A phenylalanine on a loop, flanked by two glycines, is the most distinctive residue of this site on elongation factor 1-beta from a Micrarchaeota archaeon.

Target sequence: MAEEYNVMANLKIYVEDPSAMDNVKTEIEKLVKVQNFSEIDVGFGIKALRATVLMMDSEGGMDELEMKIRELSKVSQVEVEEVSRV

Starting minibinder, 91 residues: MSERRRRLRERERRELMRYMREVLRILGDKELLREFRELFTESEQFVFLRKFLKQYRKAPSPEEKERVKREFMRELRREIAERRAARRARR

Co-folded model of the target and the binder:
């Protein structure tokens, strides 16, 4: 593969409206390379999206990504669960 | 960018504190909410309490408000038990 990365991160994205899930996935794919998505029923009628993302380490890159994802329509919260250098 | 992220988190924490006070007033169960704070992340707390408060406020009658409250408490107790079991399995 021609793309390179040195950071892998697991993100948990809380989506307010389950009907918006596909759009949120599409928008995230525009921002960062995604290795995997999975949908999690977190209880209380709420679904979360878990994303494993791949990126090059850069100054403030993870913070910037998190903020961009939080700004997406129907995203209420974003957690960075784990960050690994690979 | 760190300063912008820090300000956002501070705002969210203040909002979470407001939700927590309101929910404590409604539920009246300090121990349940203590366990909730211990076992759930701040993001989870924010999302779950916000949804509960929306449902509670939207309920058209005292009977429906009580039903919303009971259902939330039941589900919260179930989730707490599940997370405690998961913690024990990791030890």
């Amino acid at each position: 593969m021609a793309e390179e990365y040195n950071v892998m991160a697991n993100l948990k994205i809380y989506v307010e409206d389950p009907s918006a899930m596909d759009n949120v996935k599409t928008e995230i794919e525009k921002l960062v390379k995604v290795q995997n998505f999975s949908e999690i029923d977190v209880g209380f009628g709420i679904k979360a999206l878990r994303a494993t993302v791949l990126m090059m380490d850069s100054e403030g890159g993870m913070d910037e990504l998190e903020m961009k994802i939080r700004e997406l329509s129907k995203v209420s919260q974003v957690e960075v669960e784990e960050v690994s250098r690979v | 960018m760190s300063e912008r992220r820090r300000r956002l988190r501070e705002r969210e924490r203040r909002e979470l504190m407001r939700y927590m006070r309101e929910v404590l007033r409604i539920l009246g169960d300090k121990e349940l909410l203590r366990e909730f704070r211990e076992l759930f992340t701040e993001s989870e707390q924010f999302v779950f309490l916000r949804k509960f408060l929306k449902q509670y406020r939207k309920a058209p009658s005292p009977e429906e408000k009580e039903r919303v409250k009971r259902e939330f408490m039941r589900e919260l107790r179930r989730e707490i038990a599940e997370r405690r079991a998961a913690r024990r399995a990791r030890r």

All structures and outcomes here are computed, so every statement about binding is a prediction rather than a measurement.

The binder's helix 1 lies against the target helix bearing Met67 and Arg70. Helix 3 crosses the target strands at Tyr14 and Gln77, and joins helix 4 around target Phe44. Each variant is made from the reference, the best design so far.

## Ser43Ala and Lys54Arg

With Ser43Ala and Lys54Arg, the variant outperforms the start in silico. Binder residue 43 gives up its hydrogen bond to target Gln77, still rests against Gln77 and Glu79, and now touches Tyr14. Binder residue 54 makes no lasting contact in either form, so a methyl beside the aromatic ring is the likelier, though unisolated, explanation. Both changes carry forward.

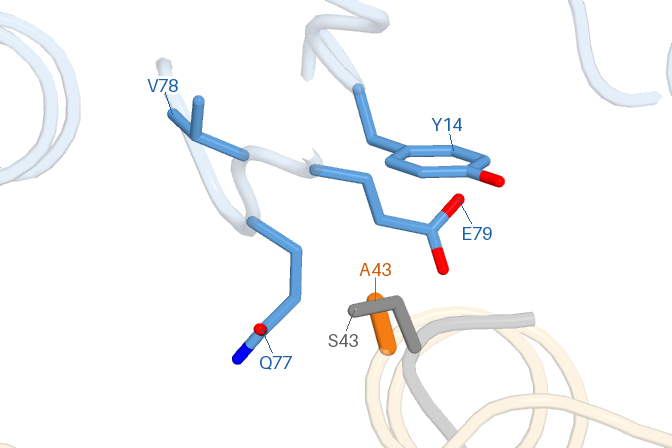
Ser43Ala, with the old side chain gray, the new one orange, and target Tyr14, Gln77, Val78 and Glu79 blue. These views use one predicted model apiece and draw its polar contacts as dashes; a bond that most other predictions lack is treated as absent in the text.

## Leu8Tyr

Leu8Tyr is predicted to be neutral. In helix 1, leucine touches target Met67 and Arg70, whereas tyrosine touches only Met67. The larger ring appears to add nothing, and leucine stays.

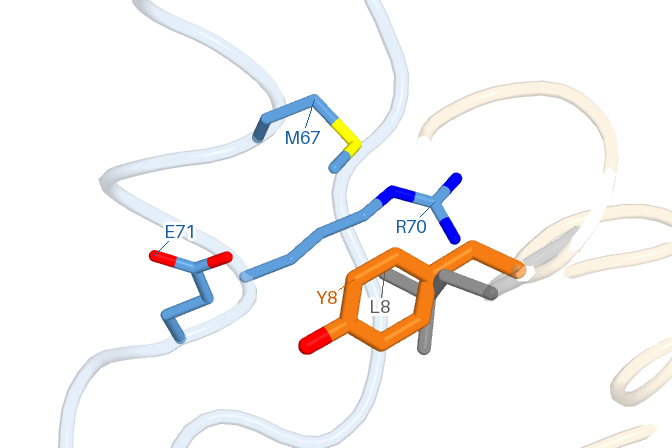
Leu8Tyr beside target Met67, Arg70 and Glu71.

## Phe48Tyr and Leu76Ser

Together, Phe48Tyr and Leu76Ser have little predicted effect and are not kept. The tyrosine retains the packing against target Val42, Phe44 and Ile46 and adds a hydrogen bond to the Val42 backbone. The serine in helix 4 still reaches target Phe44, while binder Arg4 loses target Met67. Gains and losses may cancel.

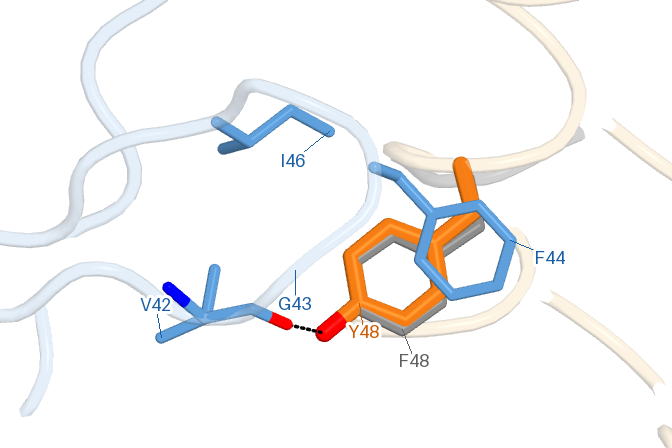
Phe48Tyr with target Val42, Gly43, Phe44 and Ile46.

## Ala43Arg

Ala43Arg is computed to be unfavorable. Arginine gains a salt bridge to target Glu66 and a hydrogen bond to the Val78 backbone, but loses alanine's contact with Tyr14. Those polar bonds probably do not repay the cost of fitting a long, charged side chain against the strands. Alanine remains.

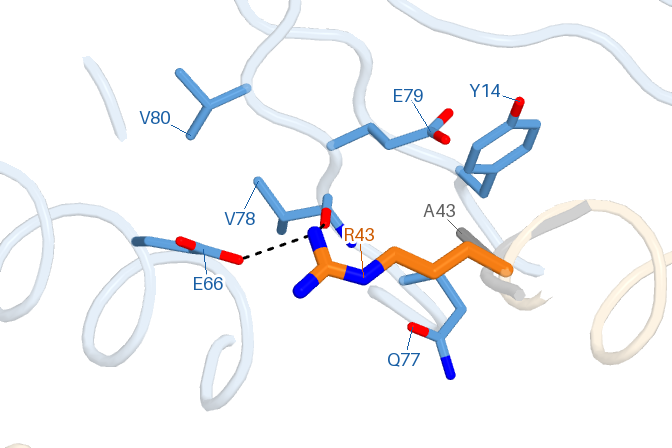
Ala43Arg among target Tyr14, Glu66, Gln77, Val78 and Glu79.

## Phe48Met and Glu79Asp

The binder changes Phe48Met and Glu79Asp leave the prediction about level, and the reference stands. Flexible, nonpolar methionine meets the same target residues as the ring, Val42, Phe44 and Ile46. Aspartate keeps glutamate's contact with target Phe44, which binder Lys51 now also touches.

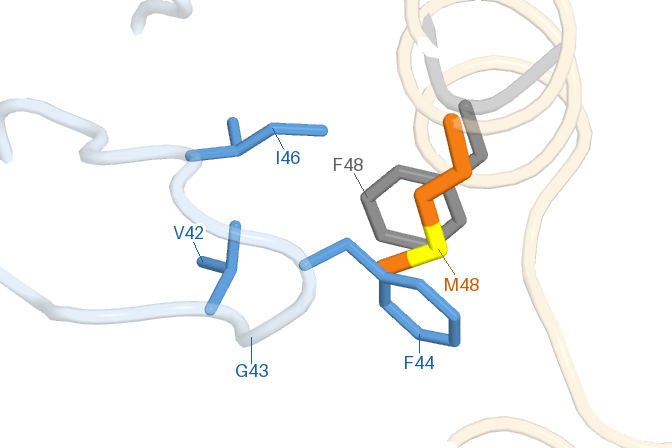
Phe48Met against target Val42, Gly43, Phe44 and Ile46.

## Phe40Leu and Glu44Leu

For Phe40Leu with Glu44Leu, the predicted effect is negative, so both are dropped. Binder loop residue 40 loses a glancing contact with target Phe44, while binder Leu44 keeps target Tyr14 and adds Val42. Other contacts appear, including a salt bridge from binder Arg54 to target Glu16. However, binder Lys51 and Glu75 lose hydrogen bonds to the backbone of target Gly45 and Phe44, respectively, which may outweigh the gains.

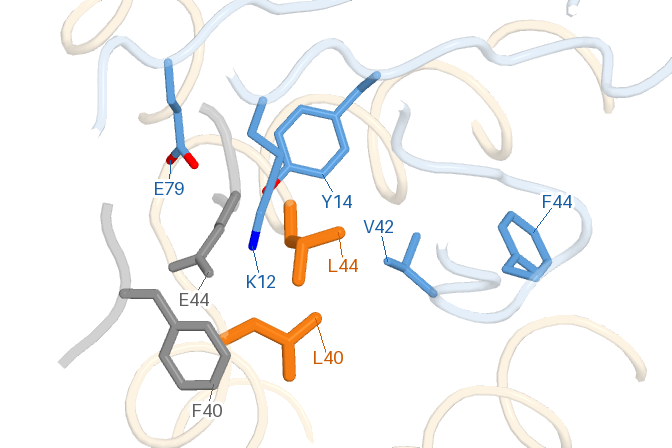
Glu44Leu and Phe40Leu near target Lys12, Tyr14, Val42 and Phe44.

## Ala43Val and Glu75Arg

Combining Ala43Val with Glu75Arg is predicted to be strongly deleterious. Valine keeps alanine's target neighbors. In helix 4, arginine still lies against target Phe44 but lacks glutamate's hydrogen bond to its backbone. That loss is a plausible cause, although crowding by the branched valine cannot be excluded. Neither change is retained.

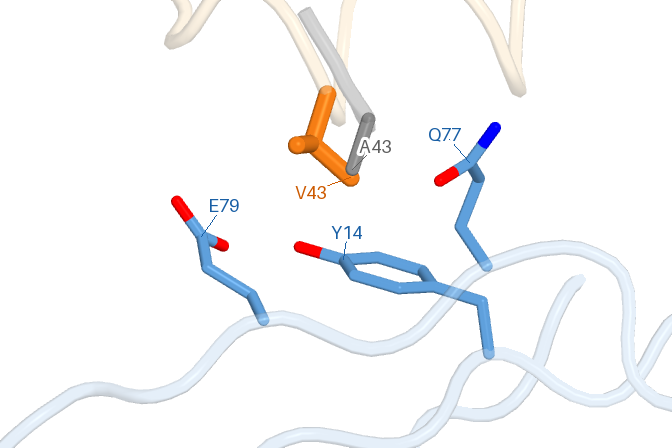
Ala43Val facing target Tyr14, Gln77 and Glu79.

## Glu12Leu and Ala43Ser

The variant carrying Glu12Leu and Ala43Ser underperforms in silico and is set aside. Leucine replaces a salt bridge to target Arg70 with simple packing. Serine leaves target Gln77 and hydrogen-bonds to target Glu79, which loses its bond to binder Thr41. Helix 1 also loses Arg4's salt bridge to target Glu71 and Leu8's contact with target Met67. Either change could be responsible.

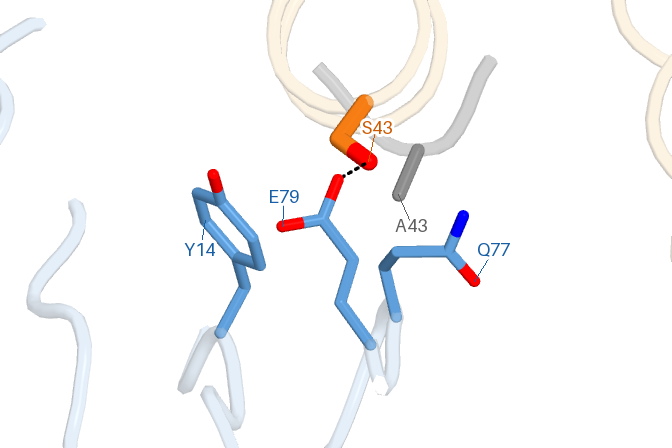
Ala43Ser next to target Tyr14, Gln77 and Glu79.

## Glu12Lys and Phe48Met

Glu12Lys with Phe48Met is computed to be neutral, leaving the reference in place. Lysine forfeits the salt bridge to target Arg70 and only grazes Ser76 and Gln77, and binder Leu8 loses target Met67. Methionine again preserves the nonpolar packing. The salt bridge therefore looks dispensable.

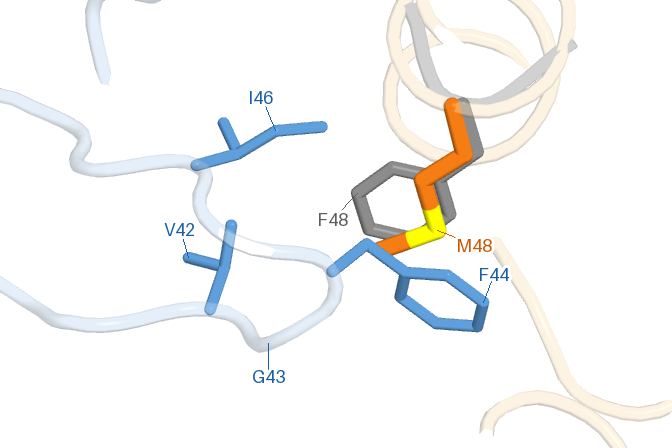
Phe48Met alongside target Val42, Gly43, Phe44 and Ile46.

## Phe48Val and Lys51His

The predicted effect of Phe48Val and Lys51His is positive, and this becomes the reference. Valine releases target Val42 but holds Phe44 and Ile46. Histidine keeps the hydrogen bond to the target Phe44 backbone and the contact with Ile46, but loses the bond to Gly45. Binder Phe40 now settles against target Phe44. Shorter side chains on helix 3 may let the target loop seat better, though neither change is tested alone.

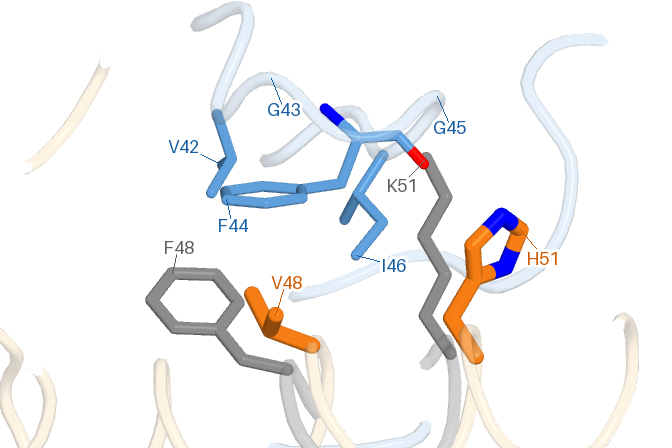
Phe48Val and Lys51His along target Val42, Phe44, Gly45 and Ile46.

## Leu8Phe and Glu12Thr

Leu8Phe plus Glu12Thr roughly matches the reference in silico and is not adopted. Phenylalanine spans target Met67 and Arg70, where this reference's leucine touches only Met67. Threonine loses glutamate's bonds to target Arg70 and Gln77, while binder Arg4 and Arg9 lose contacts with target Met67 and Glu66, respectively. The added packing may compensate.

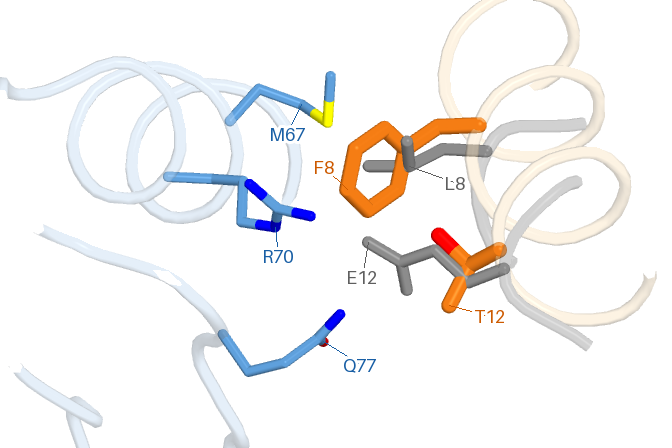
Leu8Phe and Glu12Thr with target Met67, Arg70 and Gln77.

## Thr41Ser and Glu71Asp

Thr41Ser and Glu71Asp are predicted to be neutral as a pair, and neither carries forward. Serine supplies a hydroxyl just as threonine does, preserving the loop's hydrogen bond to target Glu79, though not the packing. Binder residue 71, in helix 4, has no persistent target contact before or after.

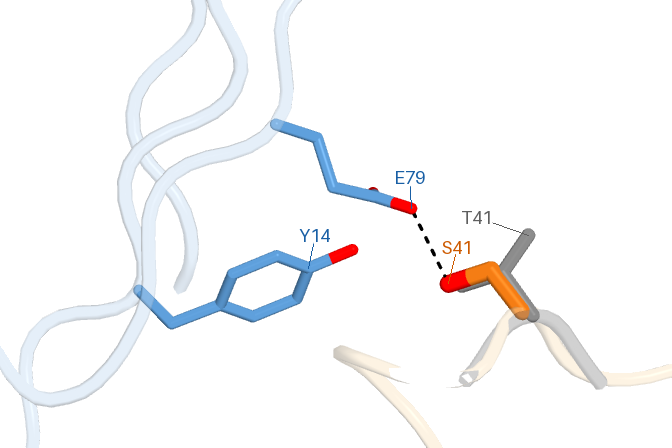
Thr41Ser near target Tyr14 and Glu79.

## Arg9Glu and Glu12Thr

Arg9Glu with Glu12Thr makes little computed difference, so the reference holds. Helix 1 loses salt bridges from these positions to target Glu66 and Arg70, plus the hydrogen bond to Gln77. Removing binder Arg9 also takes a positive charge away from target Arg70's vicinity, which may offset the losses.

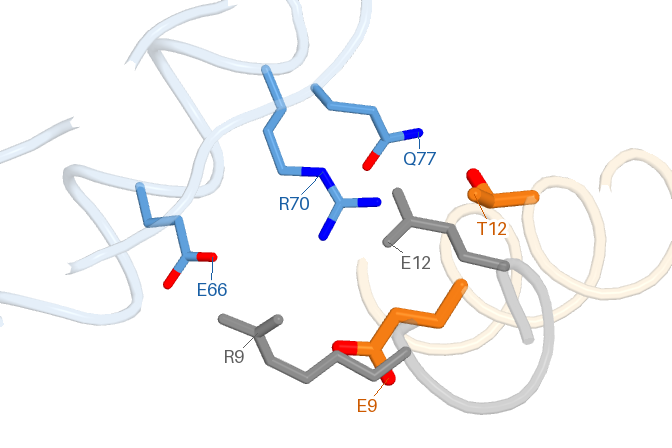
Glu12Thr and Arg9Glu opposite target Glu66, Arg70 and Gln77.

## Val48Arg and Glu75Ser

Val48Arg and Glu75Ser together are computed to be highly unfavorable and are discarded. Arginine trades packing against target Phe44 and Ile46 for a hydrogen bond to the Val42 backbone. Serine touches target Phe44 but no longer bonds to its backbone. Binder Phe40, Leu76 and Glu79 all lose that phenylalanine, although His51 gains packing against it. The pocket seems to come apart, through either change or both.

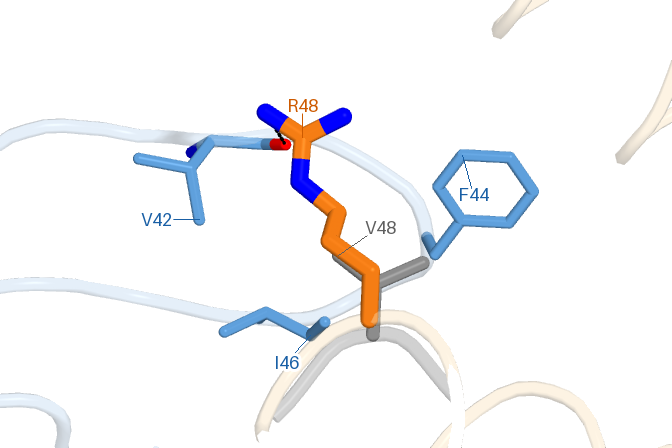
Val48Arg beside target Val42, Phe44 and Ile46.

## Glu79Ile

On its own, the binder change Glu79Ile is predicted to be beneficial, and it joins the reference. Both side chains contact target Phe44 from helix 4. Isoleucine presumably offers the ring a better nonpolar surface and avoids partly burying a carboxylate.

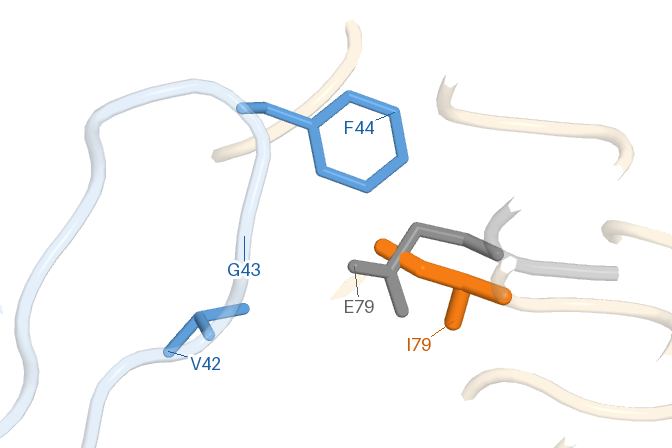
Glu79Ile with target Val42, Gly43 and Phe44.

## Arg4Leu and Phe46Val

With Arg4Leu and Phe46Val, the design underperforms in silico, and the reference is unchanged. Leucine keeps target Met67 but cannot form arginine's salt bridge to Glu71. Valine still touches target Gln77, yet binder Glu12 and Ala43 lose their contacts with it, and binder Leu8 loses target Arg70. Both the lost charge and the lost bulk could contribute.

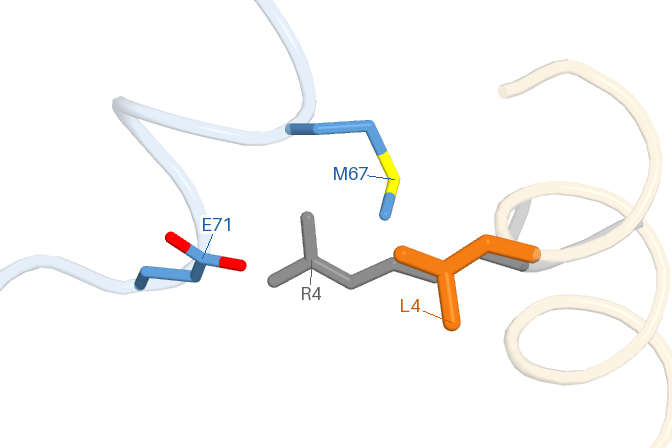
Arg4Leu facing target Met67 and Glu71.

## Glu12Ser and Leu76Phe

Glu12Ser with Leu76Phe has a negative predicted effect and is not kept. Serine loses the bonds to target Arg70 and Gln77. Phenylalanine, like leucine, contacts target Phe44, and binder Ile79 gains target Gly43. Since other variants tolerate losing binder Glu12, excess bulk at position 76 is a possible cause, but the contacts do not settle it.

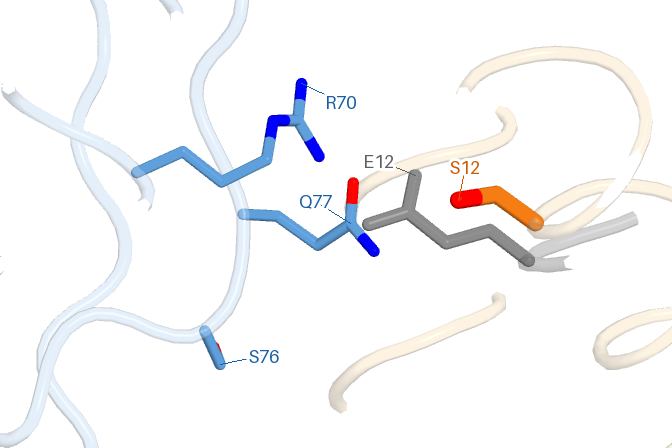
Glu12Ser near target Arg70, Ser76 and Gln77.

## What the predictions favor

The best design is the Glu79Ile variant, which also carries Ser43Ala, Phe48Val, Lys51His and Lys54Arg. It far outperforms the start in silico, with a confidently modeled interface.

Final sequence: MSERRRRLRERERRELMRYMREVLRILGDKELLREFRELFTEAEQFVVLRHFLRQYRKAPSPEEKERVKREFMRELRRIIAERRAARRARR

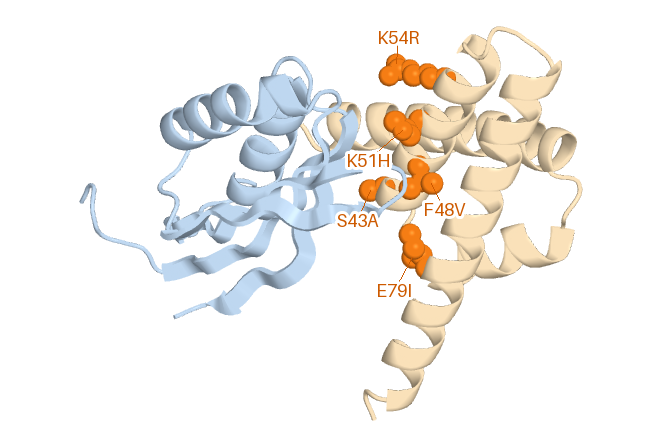
The final complex, with the target pale blue, the binder pale orange and side chains that differ from the start as orange spheres.

Above all, the predictions favor a nonpolar pocket around target Phe44, built from binder Phe40, Val48, Phe72, Leu76 and Ile79, with His51 and Glu75 hydrogen-bonding to the target backbone. Isoleucine at 79 is the only gain isolated by a single change, and Val48 and His51 are favored as a pair.

Across the target strands, they favor a small alanine at binder position 43, a hydroxyl at 41, and packing from Phe46 and Val47. Binder Glu44 and Arg50 pair with target Lys12 and Glu16 in the final model. On helix 1, Arg4 appears worth keeping opposite target Glu71, while positions 8, 9 and 12 tolerate several substitutions.

The predictions argue against arginine at binder position 43. On the evidence of paired changes, they also argue against arginine at 48, phenylalanine at 76, leucines at 40 and 44, and especially replacing Glu75, whose backbone hydrogen bond is missing in both of the largest predicted losses.